Researcher: The target is a MYND-type domain-containing protein from Auriculariales sp. MPI-PUGE-AT-0066.

Target sequence: MSLSSRPDTMLFTLIEQFEELYMCGGPSCLRRAEELEKPLRKCQRCRLLRYCSTDCQLEGWNWQQSPHKITCKMIPRFTAILGNVNETHGHIDNVSERIYRAVEDAGVSWHDGDLVATALSKLIFLREAIERT

Starting nanobody, numbered sequentially: QVQLVESGGGLVQAGGSLRLSCAASESSVSTGEMGWFRQAPGPEREFVATISWYGDSTYYRNSVKGRFTISRDNAKNTVYLQMNNMKPEDTAVYYCAAYGGDEKNPGKFKFYWGQGTQVTVSS

In silico complex, binder last:
């Protein structure tokens, strides 16, 4: 099942859950800021991915299966939509409808949404393996 | 209730092949990432391979790249791990895992784990 069949919650839930982890986006690192005892640098373009070092950032940028260099420019379009929906306190109870409409109004590709979701979910998945050990 | 059921483990000689399967009991599980981890004798469980529901994007541990292939059958909610040219160091309990839809909290993701299946590679 792709995000195109359920655009209202999946990607934006992944974005929120990824933010909550507050972890290095280097696929060989994935450590949280508290485990490293130092702050992480946020990517200035996407403002979502964070890195503990330039080496981790380069690894994430060129990560063969889900390179940040592909998704980096896509992410801000989706996070802007999420921020806009959250900031409007209208009486509309159907958040799903608002998200769907905002994505269509912005002309953002749901295929790009699938790529972003893939990148984030893989990092979250890999991180979970570390926590289970 | 979501369950992951592994099958296909067993004993194989070095250089041989095995195919693991992992079936999800609900389609909600297959809305994200699925994959395999393994645990040899010792404390550490290690990543083996993942595949995304979104466009069949795969990722492998370096030591299995070129020998193992992960795939999925969306109609069956099943993920497969084809393990070729197996080596004694591949001996482990293999666990299926999924990061998929949470039936108790719609619109949220959670992790699901199988019970594990033993794979033993004899020399």
């Amino acid at each position: 099942m792709s995000l195109s069949s359920r655009p209202d919650t999946m990607l934006f839930t992944l974005i929120e859950q990824f933010e909550e982890l507050y972890m290095c986006g280097g696929p060989s690192c994935l450590r949280r800021a508290e485990e490293l005892e130092k702050p992480l640098r946020k990517c200035q373009r996407c403002r979502l991915l964070r890195y503990c070092s330039t080496d981790c950032q380069l690894e994430g940028w060129n990560w063969q299966q889900s390179p940040h260099k592909i998704t980096c420019k896509m992410i801000p379009r989706f996070t802007a939509i999420l921020g806009n929906v959250n900031e409007t306190h209208g009486h509309i109870d159907n958040v799903s409808e608002r998200i769907y409409r905002a994505v269509e109004d912005a002309g953002v590709s749901w295929h790009d949404g699938d790529l972003v979701a893939t990148a984030l979910s893989k990092l979250i998945f890999l991180r979970e393996a570390i926590e289970r050990t | 209730q979501v369950q992951l059921v592994e099958s296909g483990g067993g004993l194989v000689q070095a250089g041989g092949s095995l195919r693991l399967s992992c079936a999800a009991s609900e389609s909600s599980v297959s809305t994200g990432e699925m994959g395999w981890f393994r645990q040899a004798p010792g404390p550490e469980r290690e990543f083996v391979a993942t595949i995304s529901w979104y466009g069949d994007s795969t990722y492998y541990r370096n030591s299995v790249k070129g020998r193992f292939t992960i795939s999925r059958d969306n109609a069956k909610n099943t993920v497969y791990l084809q393990m070729n040219n197996m080596k004694p160091e591949d001996t482990a309990v293999y666990y299926c895992a999924a990061y998929g839809g949470d039936e108790k909290n719609p619109g949220k993701f959670k992790f699901y784990w199988g019970q594990g299946t033993q794979v033993t590679v004899s020399s």

Modeller: All structures and binding effects here are computed predictions, not laboratory measurements.

Researcher: The first round swaps the binder's E to D at position 33 in CDR1 and Y to F at position 99 in CDR3. E33 hydrogen-bonds to target S121, forms a salt bridge with K122 and touches F125; Y99 lies against target L14 and I124 and hydrogen-bonds to Q17. Is this variant worse at binding?

Modeller: Yes, it is predicted to be far worse, with no reliable binding arrangement. Shortening the acid or removing the hydroxyl could be responsible. The starting design remains the parent sequence, the one new swaps are made on.

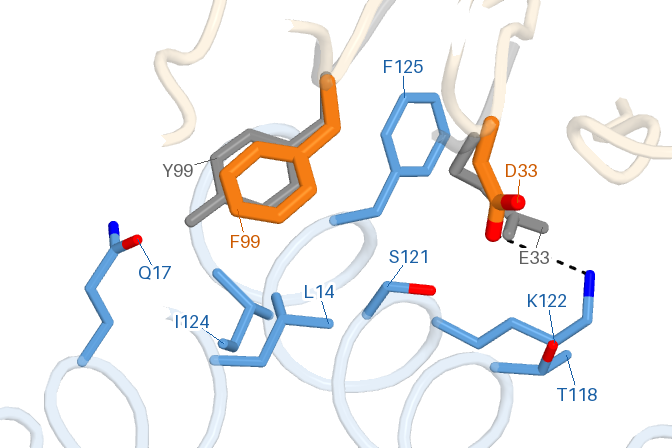
E to D at position 33 and Y to F at position 99, with old side chains gray, new ones orange and target residues, including Q17, S121 and K122, blue. Each close-up shows one of several predicted models, with close polar atoms joined by dashes; the text counts only contacts that most of the models share.

Researcher: Next come T to I at position 31, where the CDR1 threonine touches target M10, and Y to E at position 99. Characterise their effect on binding.

Modeller: Very unfavourable: predicted binding suffers badly, and the binder's placement is uncertain. A charge beside hydrophobic target L14 and I124 is plausibly costly, though either swap may contribute.

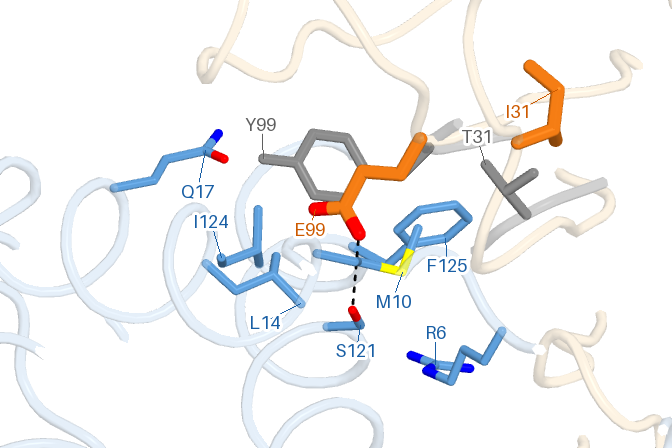
T to I at position 31 and Y to E at position 99, with target M10, L14, Q17 and I124.

Researcher: Binder K108 in CDR3 only grazes target T13, E16 and Q17. Does K to R at position 108 make a weaker binder?

Modeller: No, a stronger one in the prediction. The arginine rests against target Q17 and forms a salt bridge with E20. Both side chains are positive, so arginine's reach and broad guanidinium group probably make the difference. This becomes the parent sequence.

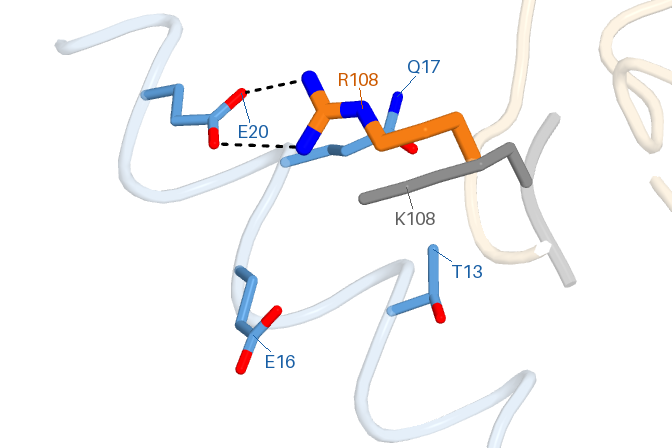
K to R at position 108, with target T13, E16, Q17 and E20.

Researcher: Now take G to F at position 32 in CDR1 and Y to F at position 59 in CDR2. The glycine has no lasting contact; the tyrosine touches target W63, Q65, K122 and L126, hydrogen-bonding to W63. Should I expect binding to stay intact, or change?

Modeller: Expect a change for the better, and both swaps carry forward. Binder F32 still has no lasting contact, while F59 keeps the same neighbours without the hydrogen bond. Binder F47 gains contact with target F125, and binder Y60 a backbone hydrogen bond to Q65, but binder E33 and T50 lose their polar links to the target. The binder may sit more favourably overall, though neither swap can be credited alone.

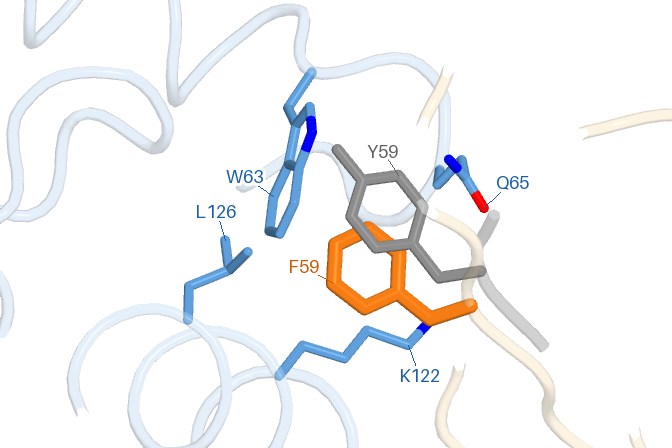
Y to F at position 59, with target W63, Q65, K122 and L126.

Researcher: Consider F to A at position 59, removing that ring, and F to R at position 109 in CDR3. F109 covers target M10, T13 and L14, with a backbone hydrogen bond to Q17. If these were the only differences from the parent sequence, would binding remain the same?

Modeller: No, it is predicted to decrease sharply, and no dependable complex emerges. Stripping aromatic rings from separate patches probably sacrifices too much nonpolar contact.

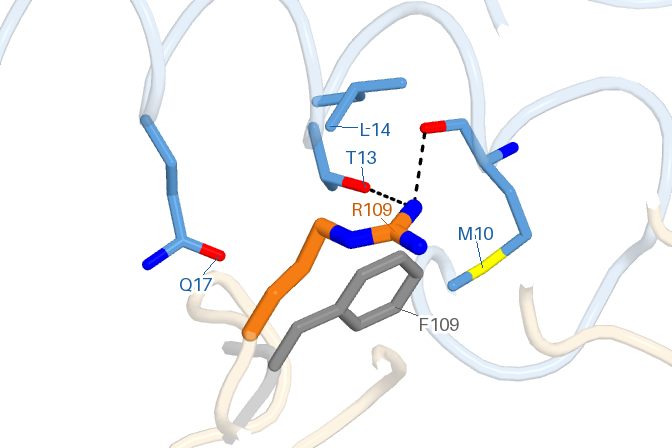
F to R at position 109, with target M10, T13, L14 and Q17.

Researcher: This round has E to W at position 33 and G to R at position 107 in CDR3. The glutamate now touches target S121 and F125; the glycine skims T13 and Q17. Is the variant worse at binding than the parent sequence?

Modeller: No, it is predicted to be better, and both swaps are kept. W33 lies against target T118, S121 and F125 and hydrogen-bonds to S121. R107 reaches target I92 and V95, hydrogen-bonding to the I92 backbone, and binder N62 gains a hydrogen bond to target Q65. The indole may fill space better while still offering a polar group, but the swaps' contributions are not separated.

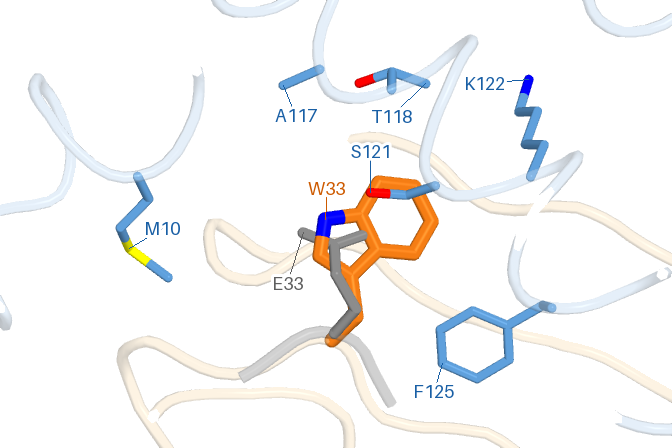
E to W at position 33, with target T118, S121, K122 and F125.

Researcher: Binder Y99 now touches target L14, I124 and F125 and still bonds to Q17. Characterise the effect of Y to R at position 99 alone.

Modeller: Strongly unfavourable: modelled binding suffers, with no convincing placement. Arginine can donate hydrogen bonds, but a flexible, charged chain is probably a poor substitute for a ring among these hydrophobic residues.

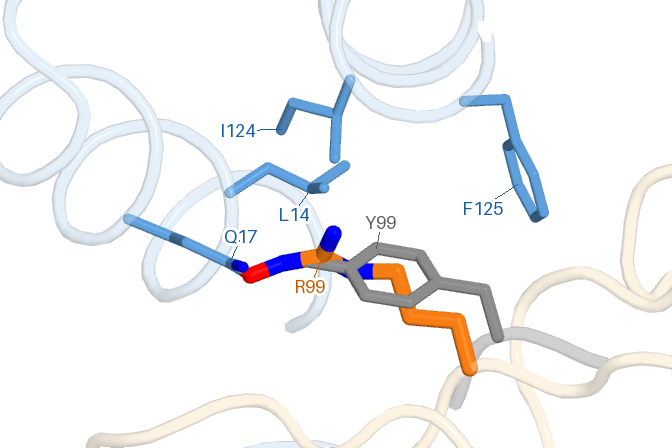
Y to R at position 99, with target L14, Q17, I124 and F125.

Researcher: Take R to H at position 107, which touches target I92 and V95, with F to V at position 109, which covers M10, T13 and L14. Do they make a weaker binder?

Modeller: Yes, much weaker as modelled. H107 only brushes target T13 and Q17. V109 keeps the backbone bond but no longer reaches target L14, and binder Y99 loses its bond to Q17. Valine may be too small to support this patch, although both swaps remove contacts.

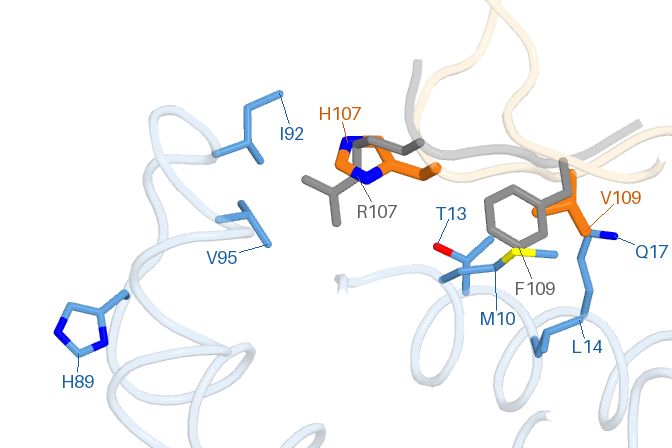
R to H at position 107 and F to V at position 109, with target M10, L14, Q17 and I92.

Researcher: Next are F to Q at position 59, beside target W63, Q65, K122 and L126, and Y to F at position 99, the partner of Q17. Should I expect intact binding, or a change?

Modeller: Expect a large change for the worse. Q59 touches target T118 and hydrogen-bonds to K122 but leaves the other neighbours. F99 loses target Q17 and I124, and some framework contacts disappear. The new bond apparently cannot repay those losses.

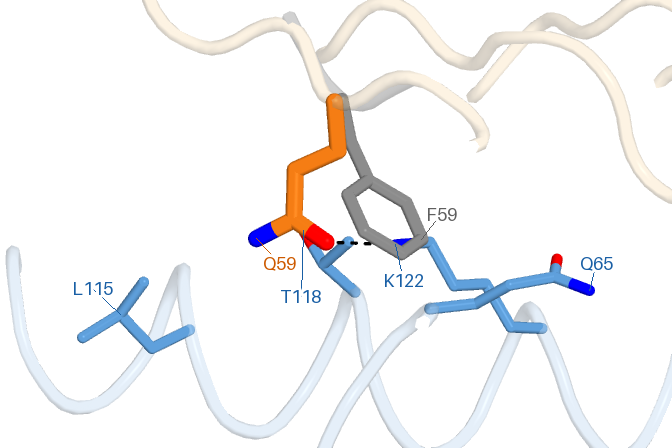
F to Q at position 59, with the old binder overlaid on the new pose and target Q65, L115, T118 and K122.

Researcher: Binder G35 in CDR1 hardly reaches target F125. If G to E at position 35 were the only difference, would binding remain the same?

Modeller: No, computed binding would decrease greatly. E35 meets target F125 and the binder shifts. It gains contacts with target A117, Q65 and D114, while framework F37, E44 and R45 lose theirs with E128, T133 and R132, respectively. Glycine probably leaves room for the target's ring, which a larger, charged side chain denies.

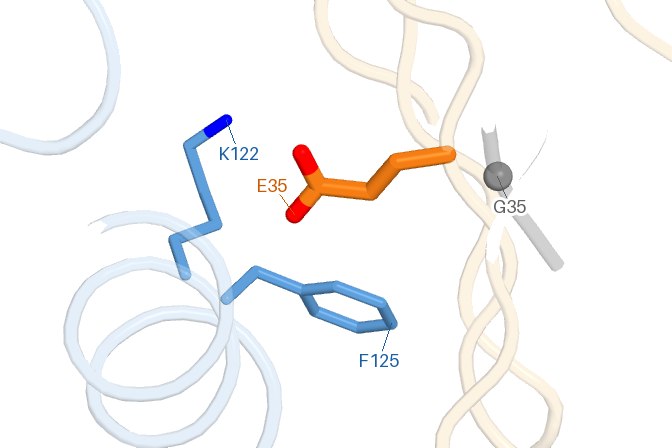
G to E at position 35, with target K122 and F125.

Researcher: Now pair Y to W at position 99, beside target L14 and Q17, with F to R at position 111, whose CDR3 ring touches target I124, F125 and E128. Is this variant worse at binding?

Modeller: Yes, far worse by prediction, without a trustworthy complex. Tryptophan may be too bulky, or arginine too polar for this patch.

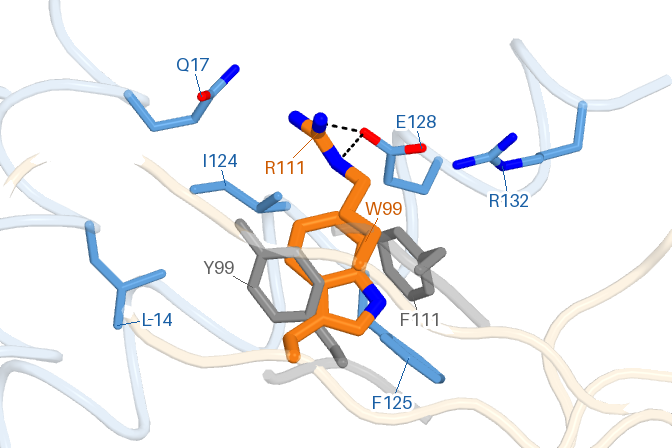
Y to W at position 99 and F to R at position 111, with target Q17, I124, F125 and E128.

Researcher: Characterise the effect of replacing that same ring by itself, with F to V at position 111.

Modeller: Very unfavourable: predicted binding suffers heavily, and the binder finds no clear seat. Being hydrophobic seems insufficient here, as valine probably lacks the reach and flat surface to cover target I124 and F125.

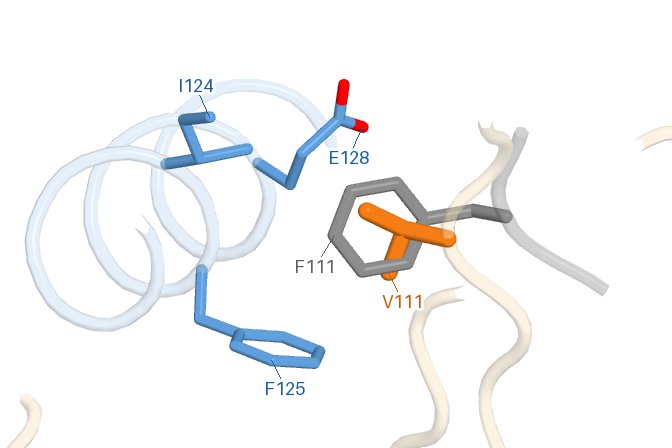
F to V at position 111, with target I124, F125 and E128.

Researcher: What about R to T at position 108, the salt-bridge partner of target E20, with F to Y at position 111, against I124 and F125? Is that a weaker binder?

Modeller: Yes, predicted to be far weaker, with the geometry unresolved. Threonine cannot make the salt bridge, and the tyrosine hydroxyl may be awkward to bury. Either could account for it.

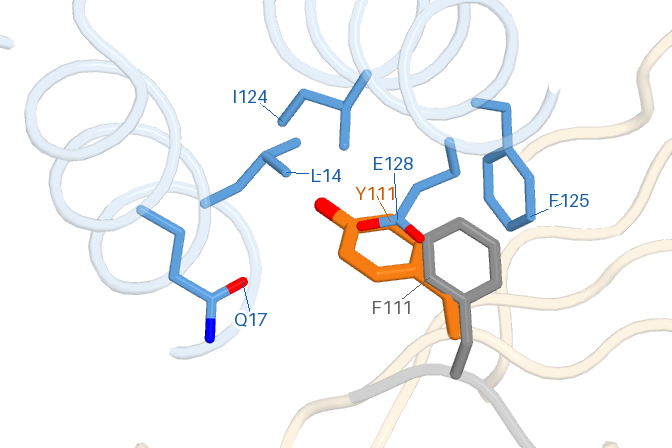
F to Y at position 111, with target L14, I124, F125 and E128.

Researcher: Binder R107 touches target I92 and V95 and bonds to the I92 backbone. Should I expect R to L at position 107 to leave binding intact, or change it?

Modeller: Expect it to stay about intact. Leucine only skims target T13, Q17 and I92, which suggests that arginine's contacts add little net benefit. The parent sequence keeps R107.

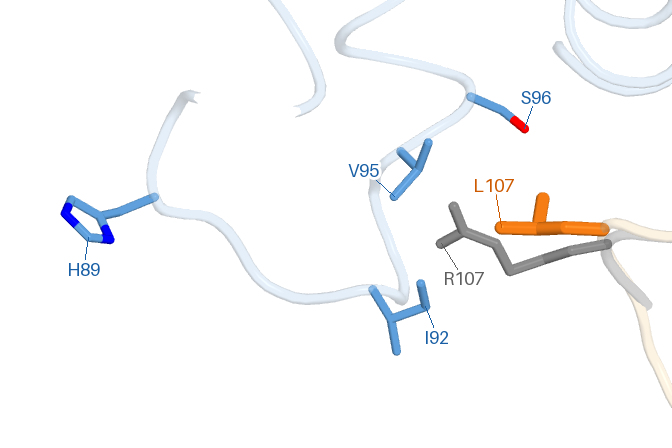
R to L at position 107, with target H89, I92, V95 and S96.

Researcher: Consider W to P at position 33, against target T118, S121 and F125, and Y to L at position 99, against L14, Q17, I124 and F125. With only these differences, would binding remain the same?

Modeller: No, modelled binding would fall steeply. P33 trades target T118 for M10 and loses the S121 hydrogen bond, L99 retains only F125, and binder N62 loses its bond to Q65. Leucine seems unable to span the tyrosine's site, though proline may share the blame.

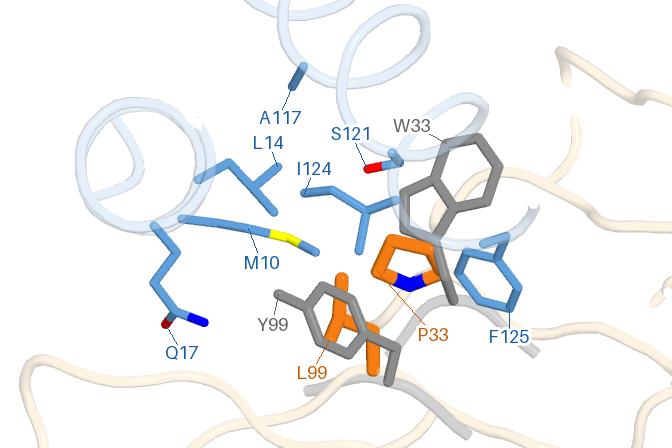
W to P at position 33 and Y to L at position 99, with target M10, Q17, S121 and F125.

Researcher: Next are W to S at position 33 and F to V at position 111, where both rings touch target F125. Is this variant worse at binding than the parent sequence?

Modeller: Yes, predicted to be far worse, with no credible placement. The valine swap did that alone, so this says little about serine.

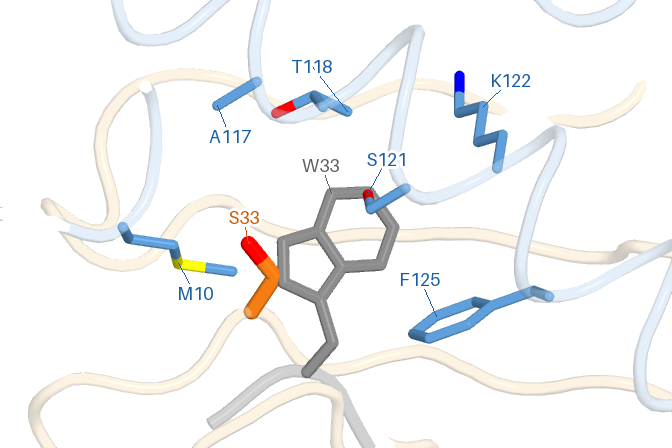
W to S at position 33, with target T118, S121 and F125.

Researcher: Characterise G to Y at position 35, which just grazes target F125, together with P to I at position 106, a CDR3 site without lasting contact.

Modeller: Strongly unfavourable: computed binding suffers, and the complex is poorly defined. Crowding at position 35 would fit the glutamate result, but losing proline could also reshape CDR3.

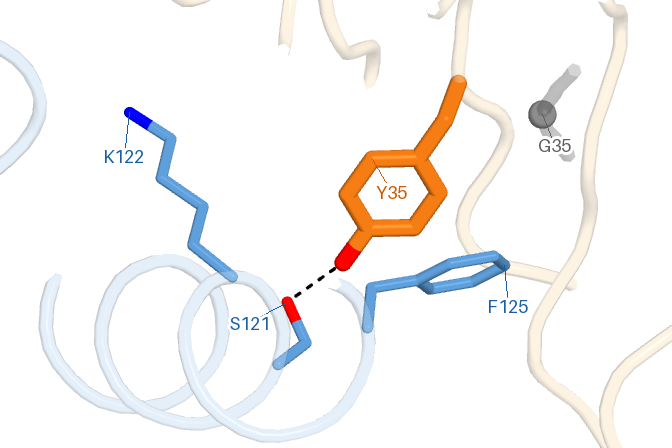
G to Y at position 35, with target S121, K122 and F125.

Researcher: Take W to P at position 33, the hydrogen-bond partner of target S121, with F to Y at position 59, beside W63, Q65, K122 and L126. Do they make a weaker binder?

Modeller: Yes, weaker in the prediction. Y59 keeps those neighbours, while P33 again gains target M10 but loses T118 and the S121 bond, and binder N62 loses its bond to Q65. The drop is milder than when proline accompanied L99, hinting that leucine added to that loss.

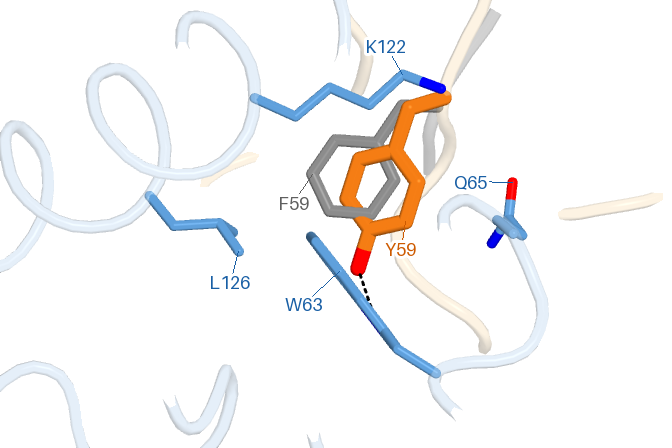
F to Y at position 59, with target W63, Q65, K122 and L126.

Researcher: Which design is best overall?

Modeller: The parent sequence from round six, carrying F32, W33, F59, R107 and R108. It is predicted to bind far better than the starting design, with a confidently modelled interface.

Final sequence: QVQLVESGGGLVQAGGSLRLSCAASESSVSTFWMGWFRQAPGPEREFVATISWYGDSTFYRNSVKGRFTISRDNAKNTVYLQMNNMKPEDTAVYYCAAYGGDEKNPRRFKFYWGQGTQVTVSS

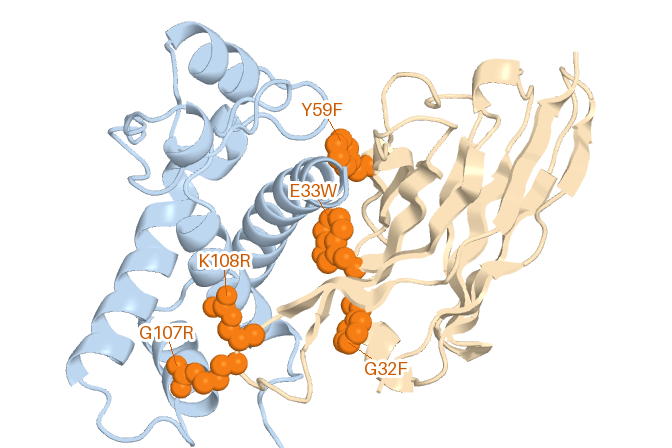
The final complex, with the target pale blue, the binder pale orange and side chains that differ from the start as orange spheres.

Researcher: What does this target want from a binder?

Modeller: The predictions favour aromatic side chains against its helices: binder Y99 spanning target L14, I124 and F125 while bonding to Q17, and binder F111 over I124, F125 and E128. Single swaps support both, along with arginine at position 108 to reach target E20 and glycine at position 35 to leave room for F125.

Paired swaps suggest, less firmly, tryptophan at position 33 by target S121, and phenylalanine at position 59 by W63 and L126 and at position 109 by M10 and L14. Framework F37, F47 and W113 extend the aromatic surface but were never varied, and position 107 tolerates leucine. The predictions argue against adding bulk at position 35, or putting small or charged side chains in place of the rings at positions 59, 99, 109 and 111.